# Mutations in a minibinder against the plasmid mobilization relaxosome protein MobC

The target is the plasmid mobilization relaxosome protein MobC from Bacteroidota, or possibly one domain of it.

Target sequence: MGRKRKEIDRLDYRVFTRISKEKYEELAAILQQSRCKTISELLRHILEDRKITLETYDVSLDKVMEQLSGIRKEILSIGININQVTHYFHLAKEPESKIFNALEIVNLYQQTDLKVTELFSIVAKLSELWLPK

Starting minibinder sequence: GEAERRRLIRRVARELAQAQLEYGRWQQARREASSEGDFDRVKRRGQELKAALLDLLDAAEDAVRYDIANQ

Modelled complex:
């Protein structure tokens, strides 16, 4: 058990205690359904004698639609990048030109990888919203 | 109703799996490319990947629109 003296400066006060497994799991569940980002933040609200109303975590579906619209524009650009790979390969006439065009191809591949993984990430987040709980 | 919602969510799962498959195929074509003809194959795989990604986007948007309509 590690207890520390309370410091009086703002946000410099640290309080330590031990809690049961059941209480910890209760706090973690409340944290998941709250706007707090850490257990420390949650405890601060409780200690300030404020009621913590259990709130359903709402994901703004309008924001998700905006993300999907943005990534659609980026996915449409993948076709341009893919076509350019063959073009850069054909333009190379000298060994030095092939090196420069290979670097452009790598850049185009990397940009495509970023957009694809971003879409997969968005879909993974949506899947979490659809889980039964 | 809930049957329609589950149908939309299952479609997203299918399109995600297909898009992941096409992404893997495109990556494989990239690794194997060493000649002009190989890069034409990379281009064809890339168009298939783009189509799969757009199908995934369509499925995801349909599911989200359904949830918005039921807010």
């Amino acid at each position: 058990m590690g207890r520390k003296r309370k410091e009086i400066d703002r946000l410099d006060y640290r309080v330590f205690t031990r809690i049961s497994k059941e209480k910890y799991e209760e706090l973690a569940a409340i944290l998941q359904q709250s706007r707090c980002k850490t257990i420390s933040e949650l405890l601060r609200h409780i200690l300030e004698d404020r009621k913590i109303t259990l709130e359903t975590y709402d994901v703004s579906l309008d924001k998700v639609m905006e993300q999907l619209s943005g990534i659609r524009k980026e996915i449409l650009s993948i076709g341009i990048n893919i076509n350019q790979v063959t073009h850069y390969f054909h333009l190379a006439k000298e060994p030095e030109s092939k090196i420069f065009n290979a670097l452009e191809i790598v850049n185009l591949y990397q940009q495509t990888d970023l957009k694809v993984t971003e879409l997969f990430s968005i879909v993974a987040k949506l899947s979490e919203l659809w889980l039964p709980k | 109703g809930e049957a329609e919602r589950r149908r939309l969510i299952r479609r997203v799962a299918r399109e995600l799996a297909q898009a992941q498959l096409e992404y893997g195929r495109w990556q494989q074509a990239r690794r194997e490319a060493s000649s002009e003809g190989d890069f034409d194959r990379v281009k064809r795989r890339g168009q298939e990947l783009k189509a799969a990604l757009l199908d995934l986007l369509d499925a995801a948007e349909d599911a989200v629109r359904y949830d918005i309509a039921n807010q």

All structures and binding outcomes described here come from computation, and none has been measured.

## Tyrosine 23 to serine and arginine 30 to isoleucine

The starting design is the first baseline. In its first helix, Tyr23 hydrogen-bonds to the target's Asp113 and rests on Val116 and Phe120, while Arg30 forms a salt bridge with Asp113 and lies against Tyr109. The mutant is predicted to be tolerated, and the baseline stays. Ser23 retains only Phe120 and Ile30 only Tyr109, but the binder's Gln27 now hydrogen-bonds to Asp113, which may compensate.

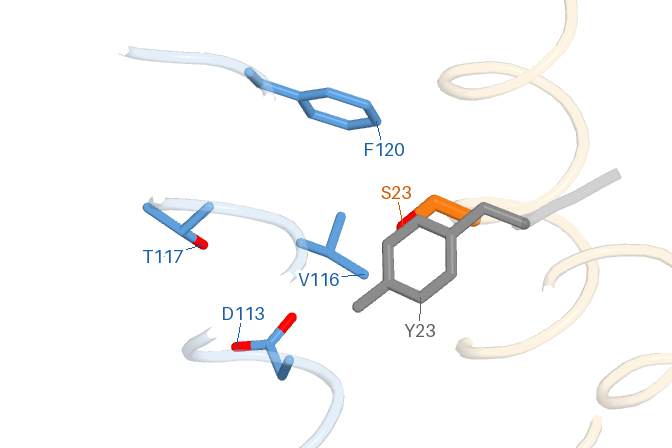
Tyrosine 23 to serine beside Asp113, Val116 and Phe120, with the old side chain gray, the new one orange and target residues blue. Throughout, dashed lines are the polar contacts of just the one model drawn; the discussion ignores those that don't recur across predictions.

## Isoleucine 9 to valine and aspartate 40 to valine

Ile9, early in the binder's first helix, touches the target's Trp130, and Asp40 in the second helix has no lasting partner. Computed binding is essentially unchanged. Val9 still reaches Trp130 and Val40 remains free, so neither mutation appears to give up much.

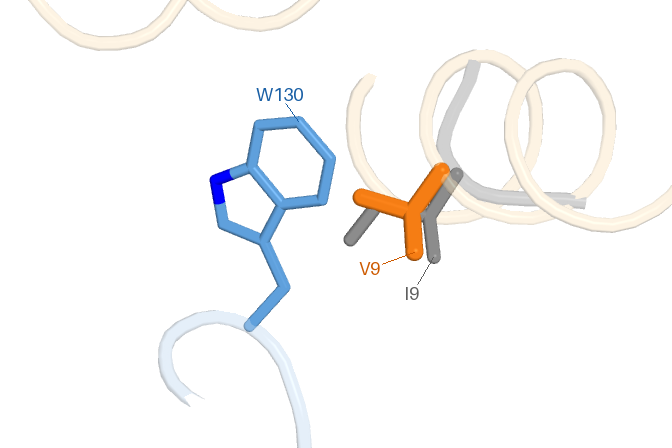
Isoleucine 9 to valine beside the target's Trp130.

## Phenylalanine 39 to histidine and arginine 65 to valine

Near opposite ends of the binder's second helix, Phe39 meets the target's Phe89 and Arg65 meets Met65. The mutations bring neither a predicted gain nor a loss. Both replacements keep those partners, suggesting that these sites accept varied chemistry.

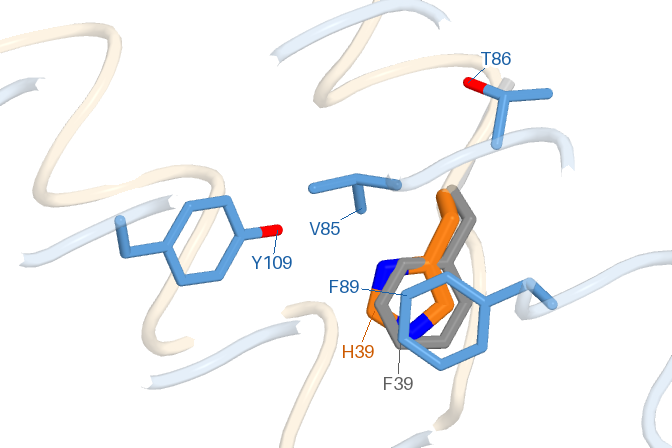
Phenylalanine 39 to histidine near the target's Phe89 and Tyr109.

## Phenylalanine 39 to asparagine and arginine 65 to tyrosine

The same binder residues change, Phe39 from its place against the target's Phe89 and Arg65 from beside Met65. The pair is predicted to be tolerated. Asn39 touches Phe89 without an aromatic ring, and Tyr65 makes no persistent contact, so the ring at 39 and the contact at 65 both seem dispensable.

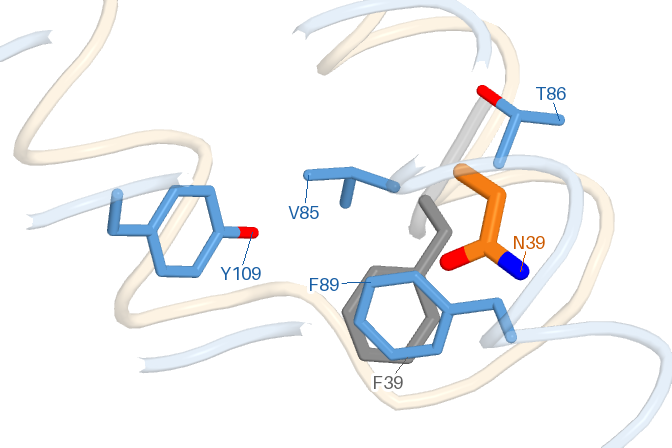
Phenylalanine 39 to asparagine near the target's Thr86 and Phe89.

## Leucine 57 to valine and glutamate 61 to serine

Leu57, in the binder's second helix, sits among the target's Leu68, Arg72, Ile75 and Leu119. A turn later, Glu61 touches Met65 and Leu68 and forms a salt bridge with Arg72. Computed binding holds level. Val57 loses only Ile75, while Ser61 gives up the bridge and merely grazes its neighbours. A smaller aliphatic residue apparently serves at 57, and the binder's Asp58 still pairs with Arg72.

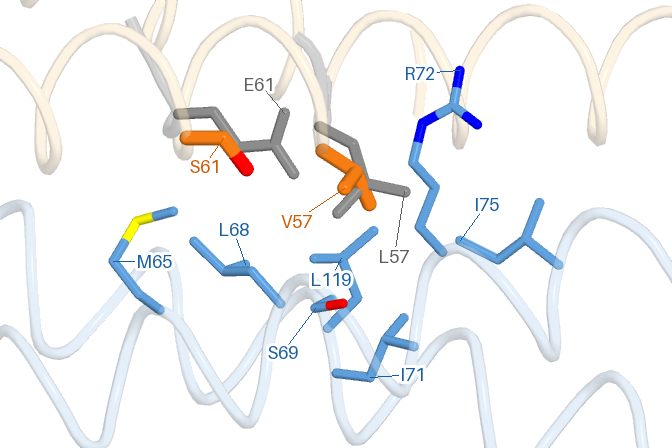
Leucine 57 to valine and glutamate 61 to serine near the target's Met65, Leu68, Arg72 and Leu119.

## Arginine 30 to valine and leucine 57 to tryptophan

The binder's Arg30 engages the target's Tyr109 and Asp113, and Leu57 occupies the patch around Leu68 and Leu119. The result is a large predicted loss. Val30 touches Phe89 instead, and Trp57 hydrogen-bonds to the Leu68 backbone and meets Arg72 and Ile75, but misses Leu119. Since an earlier mutant tolerates losing Arg30, the bulky indole is the likelier cause.

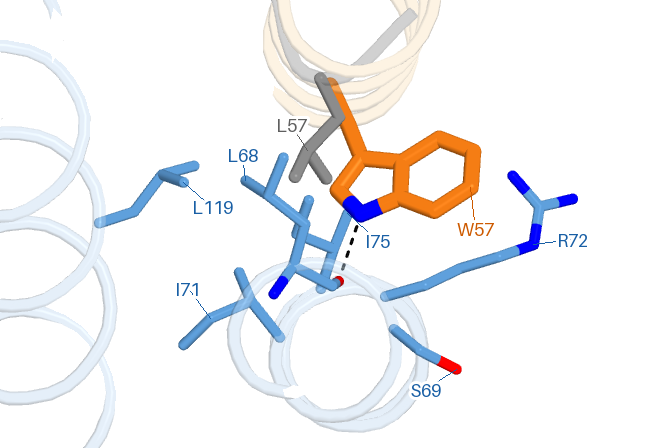
Leucine 57 to tryptophan among the target's Leu68, Arg72, Ile75 and Leu119.

## Leucine 53 to methionine and leucine 56 to arginine

Midway along the binder's second helix, Leu53 contacts the target's Ile75, Val116, Leu119 and Phe120, and Leu56 contacts Leu119, Phe120 and Val123. Computed binding goes down sharply. Met53 keeps only Ile75, and Arg56 finds no stable partner. This nonpolar surface probably suits a charge poorly, although either mutation could contribute.

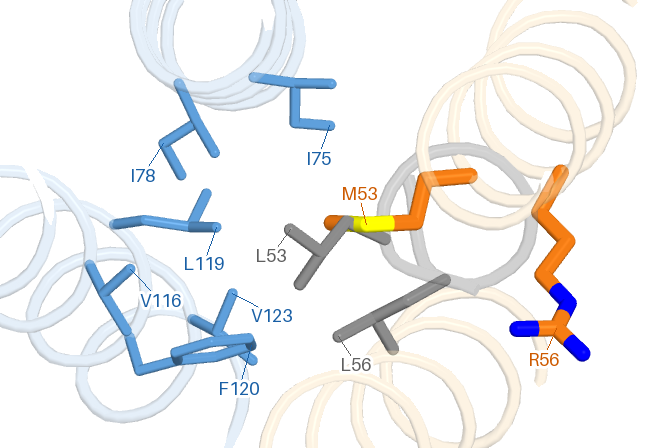
Leucine 53 to methionine and leucine 56 to arginine near the target's Ile75, Leu119, Phe120 and Val123.

## Isoleucine 9 to tryptophan and arginine 30 to glutamate

The binder's Ile9 lies against the target's Trp130, while Arg30 touches Tyr109 and pairs with Asp113. These mutations are expected neither to help nor to hurt. Trp9 spreads across Leu126, Trp130 and Leu131, and Glu30 keeps Tyr109 without the salt bridge. Either both changes matter little, or the added packing offsets the charge reversal.

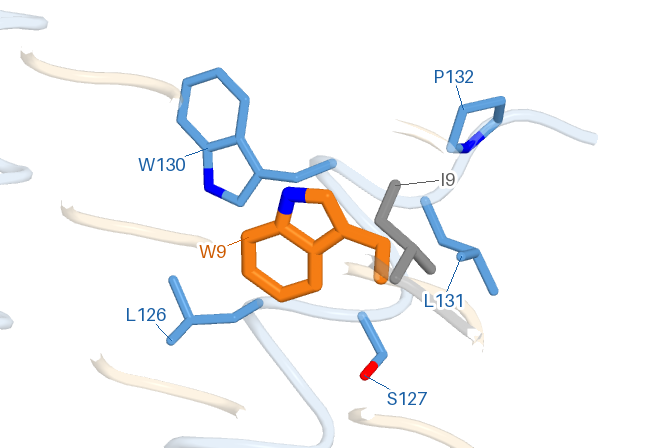
Isoleucine 9 to tryptophan near the target's Leu126, Trp130 and Leu131.

## Phenylalanine 39 to tyrosine and glutamate 61 to alanine

Phe39 of the binder rests on the target's Phe89, and Glu61 reaches Met65, Leu68 and Arg72. Computed binding hardly moves, leaving the starting design as the baseline. Tyr39 preserves its contact, whereas Ala61 only brushes Met65 and Leu68. The salt bridge from position 61 again looks expendable.

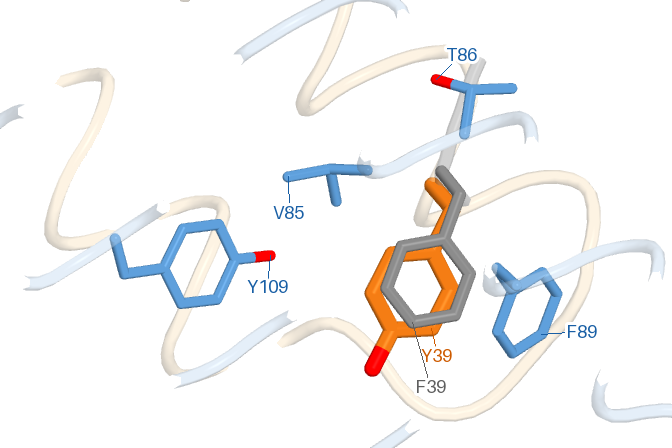
Phenylalanine 39 to tyrosine near the target's Phe89.

## Tryptophan 26 to phenylalanine and alanine 51 to glycine

Trp26, in the binder's first helix, leans on the target's Tyr109 and Thr112, and Ala51 in the second has no regular contact. The mutant is predicted to be advantageous, and it becomes the baseline. Phe26 touches only Tyr109, and Gly51 stays clear of the target. Elsewhere, the binder's Phe39 gains the target's Ile105, and its Glu36 forms a salt bridge with Lys98. A smaller ring may let this end settle better, but the two mutations cannot be separated.

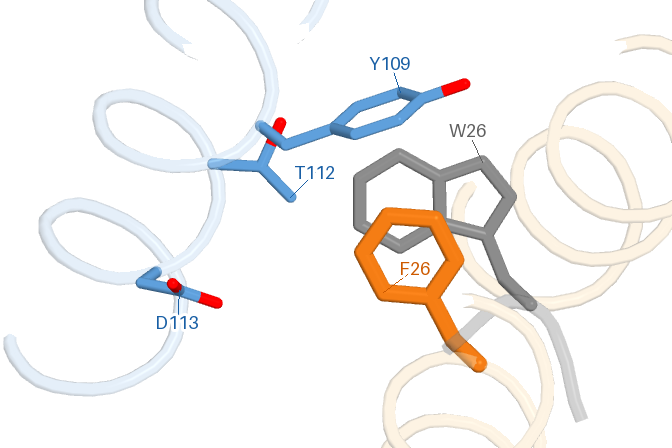
Tryptophan 26 to phenylalanine beside the target's Tyr109 and Thr112.

## Alanine 19 to leucine and leucine 56 to tyrosine

From the binder's two helices, Ala19 and Leu56 converge on the target's Phe120, with Leu56 also touching Leu119 and Val123. The combination is expected to hurt severely. Tyr56 keeps Leu119 and Val123 but loses Phe120, which Leu19 only skims. Two larger side chains may crowd a site that the originals fit closely.

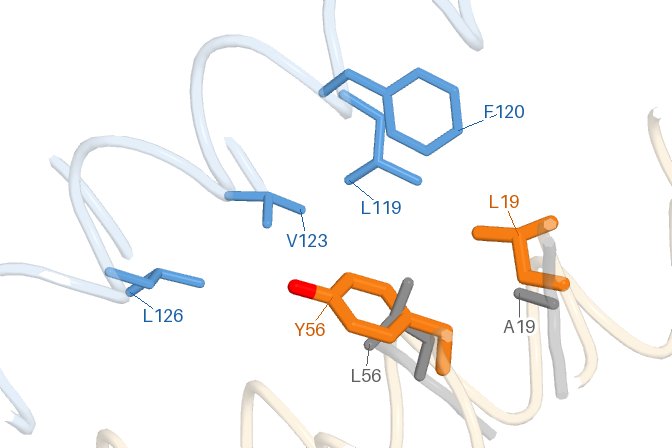
Alanine 19 to leucine and leucine 56 to tyrosine near the target's Leu119, Phe120 and Val123.

## Leucine 49 to glutamate and leucine 57 to lysine

In the binder's second helix, Leu49 lightly touches the target's Thr112 and Val116, and Leu57 now lies among Leu68, Ile71, Arg72 and Leu119. The predicted loss is large. The complex cannot be modelled with confidence, so the new contacts are unknown. Burying charges plausibly costs too much, particularly a lysine close to the positive Arg72.

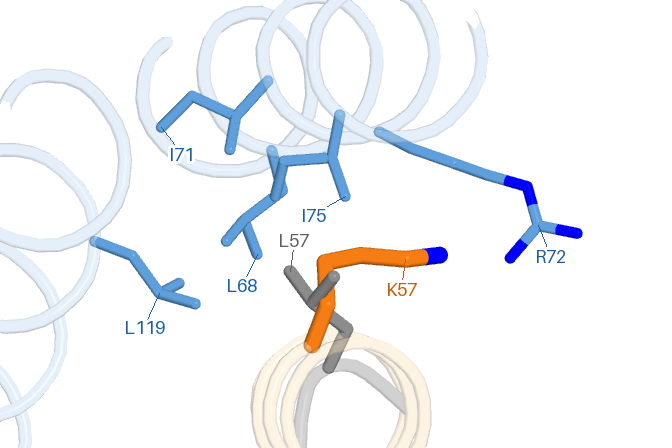
Leucine 57 to lysine near the target's Leu68, Ile71, Arg72 and Leu119.

## Alanine 19 to glutamate and leucine 56 to phenylalanine

The binder's Ala19 and Leu56 share the target's Phe120, and Leu56 extends to Leu119 and Val123. Computed binding goes down steeply. Glu19 only grazes Val116, and Phe56 holds Leu119 and Val123 without Phe120. Every replacement of Leu56 loses Phe120, suggesting that leucine's shape matters, though each comes with a second mutation.

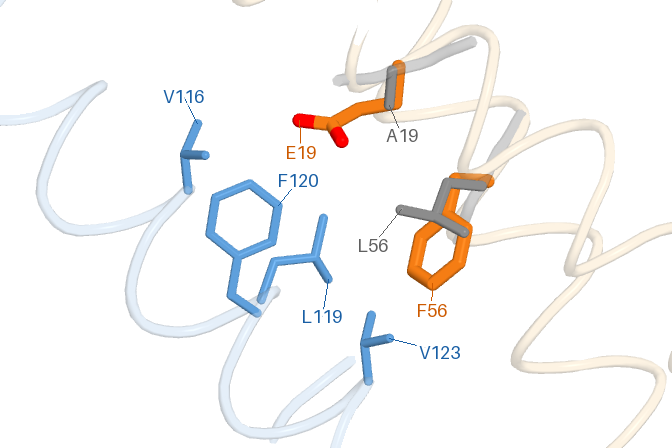
Alanine 19 to glutamate and leucine 56 to phenylalanine near the target's Val116, Leu119, Phe120 and Val123.

## Isoleucine 9 to phenylalanine and aspartate 58 to tyrosine

The binder's Ile9 touches the target's Trp130, and Asp58 in the second helix forms a salt bridge with Arg72. The mutant is predicted to be highly damaging. Phe9 keeps Trp130 and adds Ser127, while Tyr58 lies along Arg72 and hydrogen-bonds to it. Because position 9 accepts valine and tryptophan in earlier mutants, the lost charge pair is the stronger suspect.

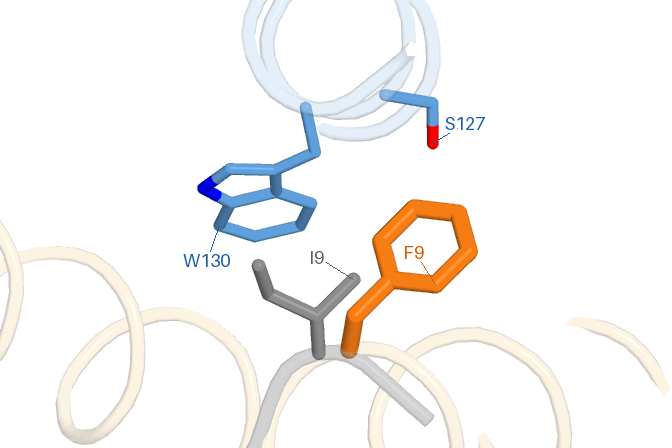
Isoleucine 9 to phenylalanine beside the target's Ser127 and Trp130.

## Leucine 16 to phenylalanine and aspartate 67 to glutamine

Leu16, in the binder's first helix, contacts the target's Phe120 and Val123, and Asp67, late in the second, hydrogen-bonds to Trp130. Both mutations together are predicted to be tolerated, and the baseline is unchanged. Phe16 adds Ala124, and Gln67 keeps the hydrogen bond while also resting against Trp130. The extra contacts evidently add little.

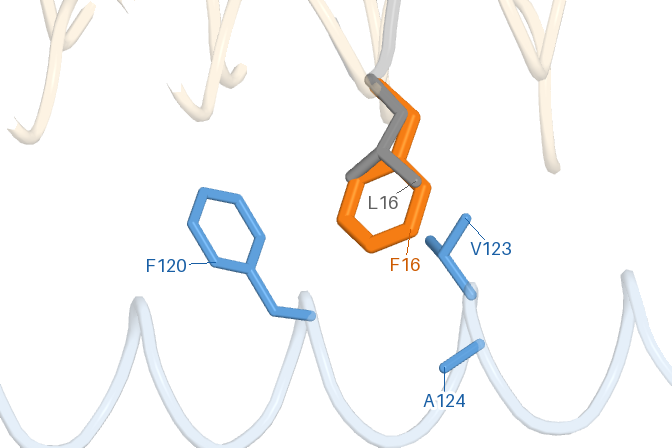
Leucine 16 to phenylalanine near the target's Phe120, Val123 and Ala124.

## Tyrosine 23 to leucine and arginine 30 to isoleucine

The binder's Tyr23 and Arg30 both make polar bonds to the target's Asp113, with Tyr23 also covering Val116 and Phe120, and Arg30 touching Tyr109. A large predicted loss follows. Leu23 retains only Val116, and Ile30 scarcely reaches Tyr109. Unlike in the tolerated mutant with Ser23 and Ile30, the binder's Gln27 gains no bond to Asp113. Leaving that carboxylate unpartnered may explain the difference, although the baselines also differ.

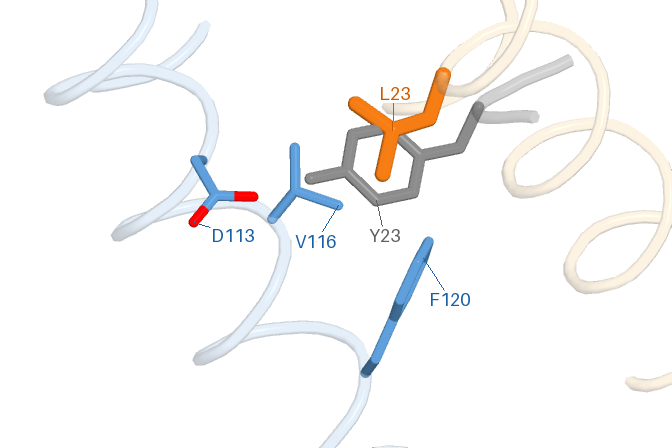
Tyrosine 23 to leucine near the target's Asp113, Val116 and Phe120.

## Arginine 30 to alanine and valine 64 to threonine

The binder's Arg30 meets the target's Tyr109 and Asp113, while Val64, late in the second helix, nestles against Leu61, Met65 and Leu126. Computed binding goes down substantially. Ala30 keeps Tyr109 without the salt bridge, and Thr64 loses Leu126. A hydroxyl probably suits this nonpolar pocket poorly, though Arg30 may also matter more in this baseline.

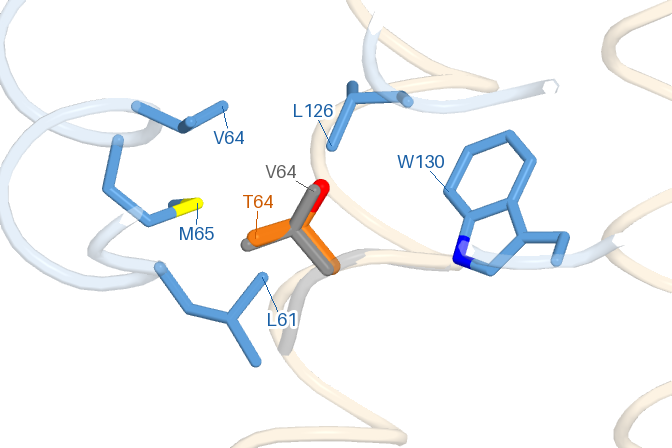
Valine 64 to threonine among the target's Leu61, Met65 and Leu126.

## Leucine 16 to asparagine and lysine 43 to tyrosine

The binder's Leu16 touches the target's Phe120 and Val123, and Lys43, early in the second helix, lies against Asn83 and Thr86. The mutations yield a predicted gain, and both enter the baseline. Asn16 keeps only Val123, whereas Tyr43 covers Ile82 and Thr86 and hydrogen-bonds to Asn83. A ring with a hydroxyl suits this partly polar surface and plausibly drives the gain, but no mutant tests it alone.

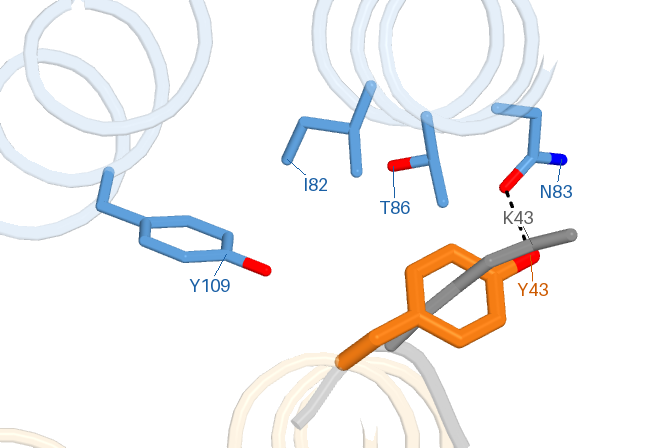
Lysine 43 to tyrosine near the target's Ile82, Asn83 and Thr86.

## Phenylalanine 39 to histidine and aspartate 58 to proline

The binder's Phe39 now contacts the target's Phe89 and Ile105, and Asp58 pairs with Arg72. The mutant is expected to hurt greatly. His39 keeps only Phe89, Pro58 hardly touches Arg72, and hydrogen bonds to the target's Asn83 and His90 disappear. As His39 is tolerated in an earlier baseline, proline is the likelier cause, since it removes the charge and can distort a helix.

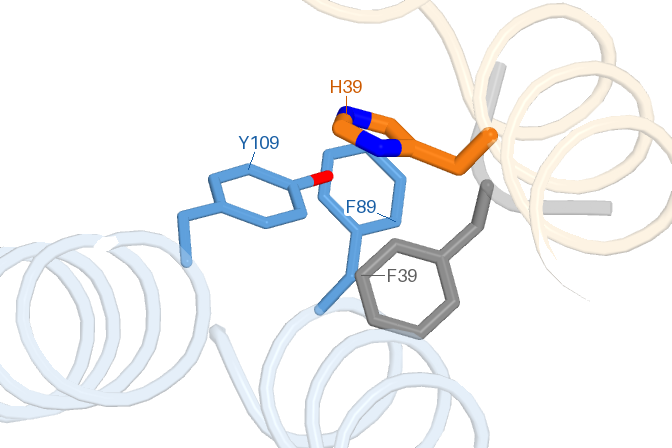
Phenylalanine 39 to histidine near the target's Phe89 and Tyr109, with the old binder laid onto the new pose.

## The resulting design and what MobC asks of a binder

The best design carries tryptophan 26 to phenylalanine, alanine 51 to glycine, leucine 16 to asparagine and lysine 43 to tyrosine. Its predicted gain over the start is large, and its interface is modelled with confidence.

Final sequence: GEAERRRLIRRVARENAQAQLEYGRFQQARREASSEGDFDRVYRRGQELKGALLDLLDAAEDAVRYDIANQ

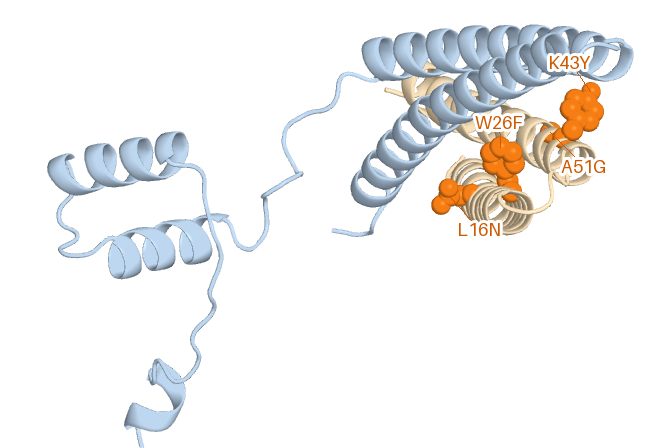
The whole final complex, with the target pale blue, the binder pale orange and side chains that differ from the start as orange spheres.

The predictions favor a compact aliphatic core. The binder's Leu53, Leu56 and Leu57 cover the target's Leu68, Ile75, Val116, Leu119, Phe120 and Val123, with a small Ala19 against Phe120 and a nonpolar Val64 against Leu61, Met65 and Leu126. Around this core, they favor an aspartate at binder position 58 for the target's Arg72, and a polar partner such as Tyr23 for the target's Asp113. The binder's Phe26 against Tyr109, and its Tyr43 against Ile82, Asn83 and Thr86, each belong to a pair with a predicted gain.

Binder positions 9, 16, 39, 61 and 65 appear more permissive. Because every mutant changes two residues, these preferences remain inferences. The predictions argue against charges or aromatic rings at 19, 56 and 57 wherever these are tried, and against a hydroxyl at 64, proline at 58 and leaving the target's Asp113 without a partner.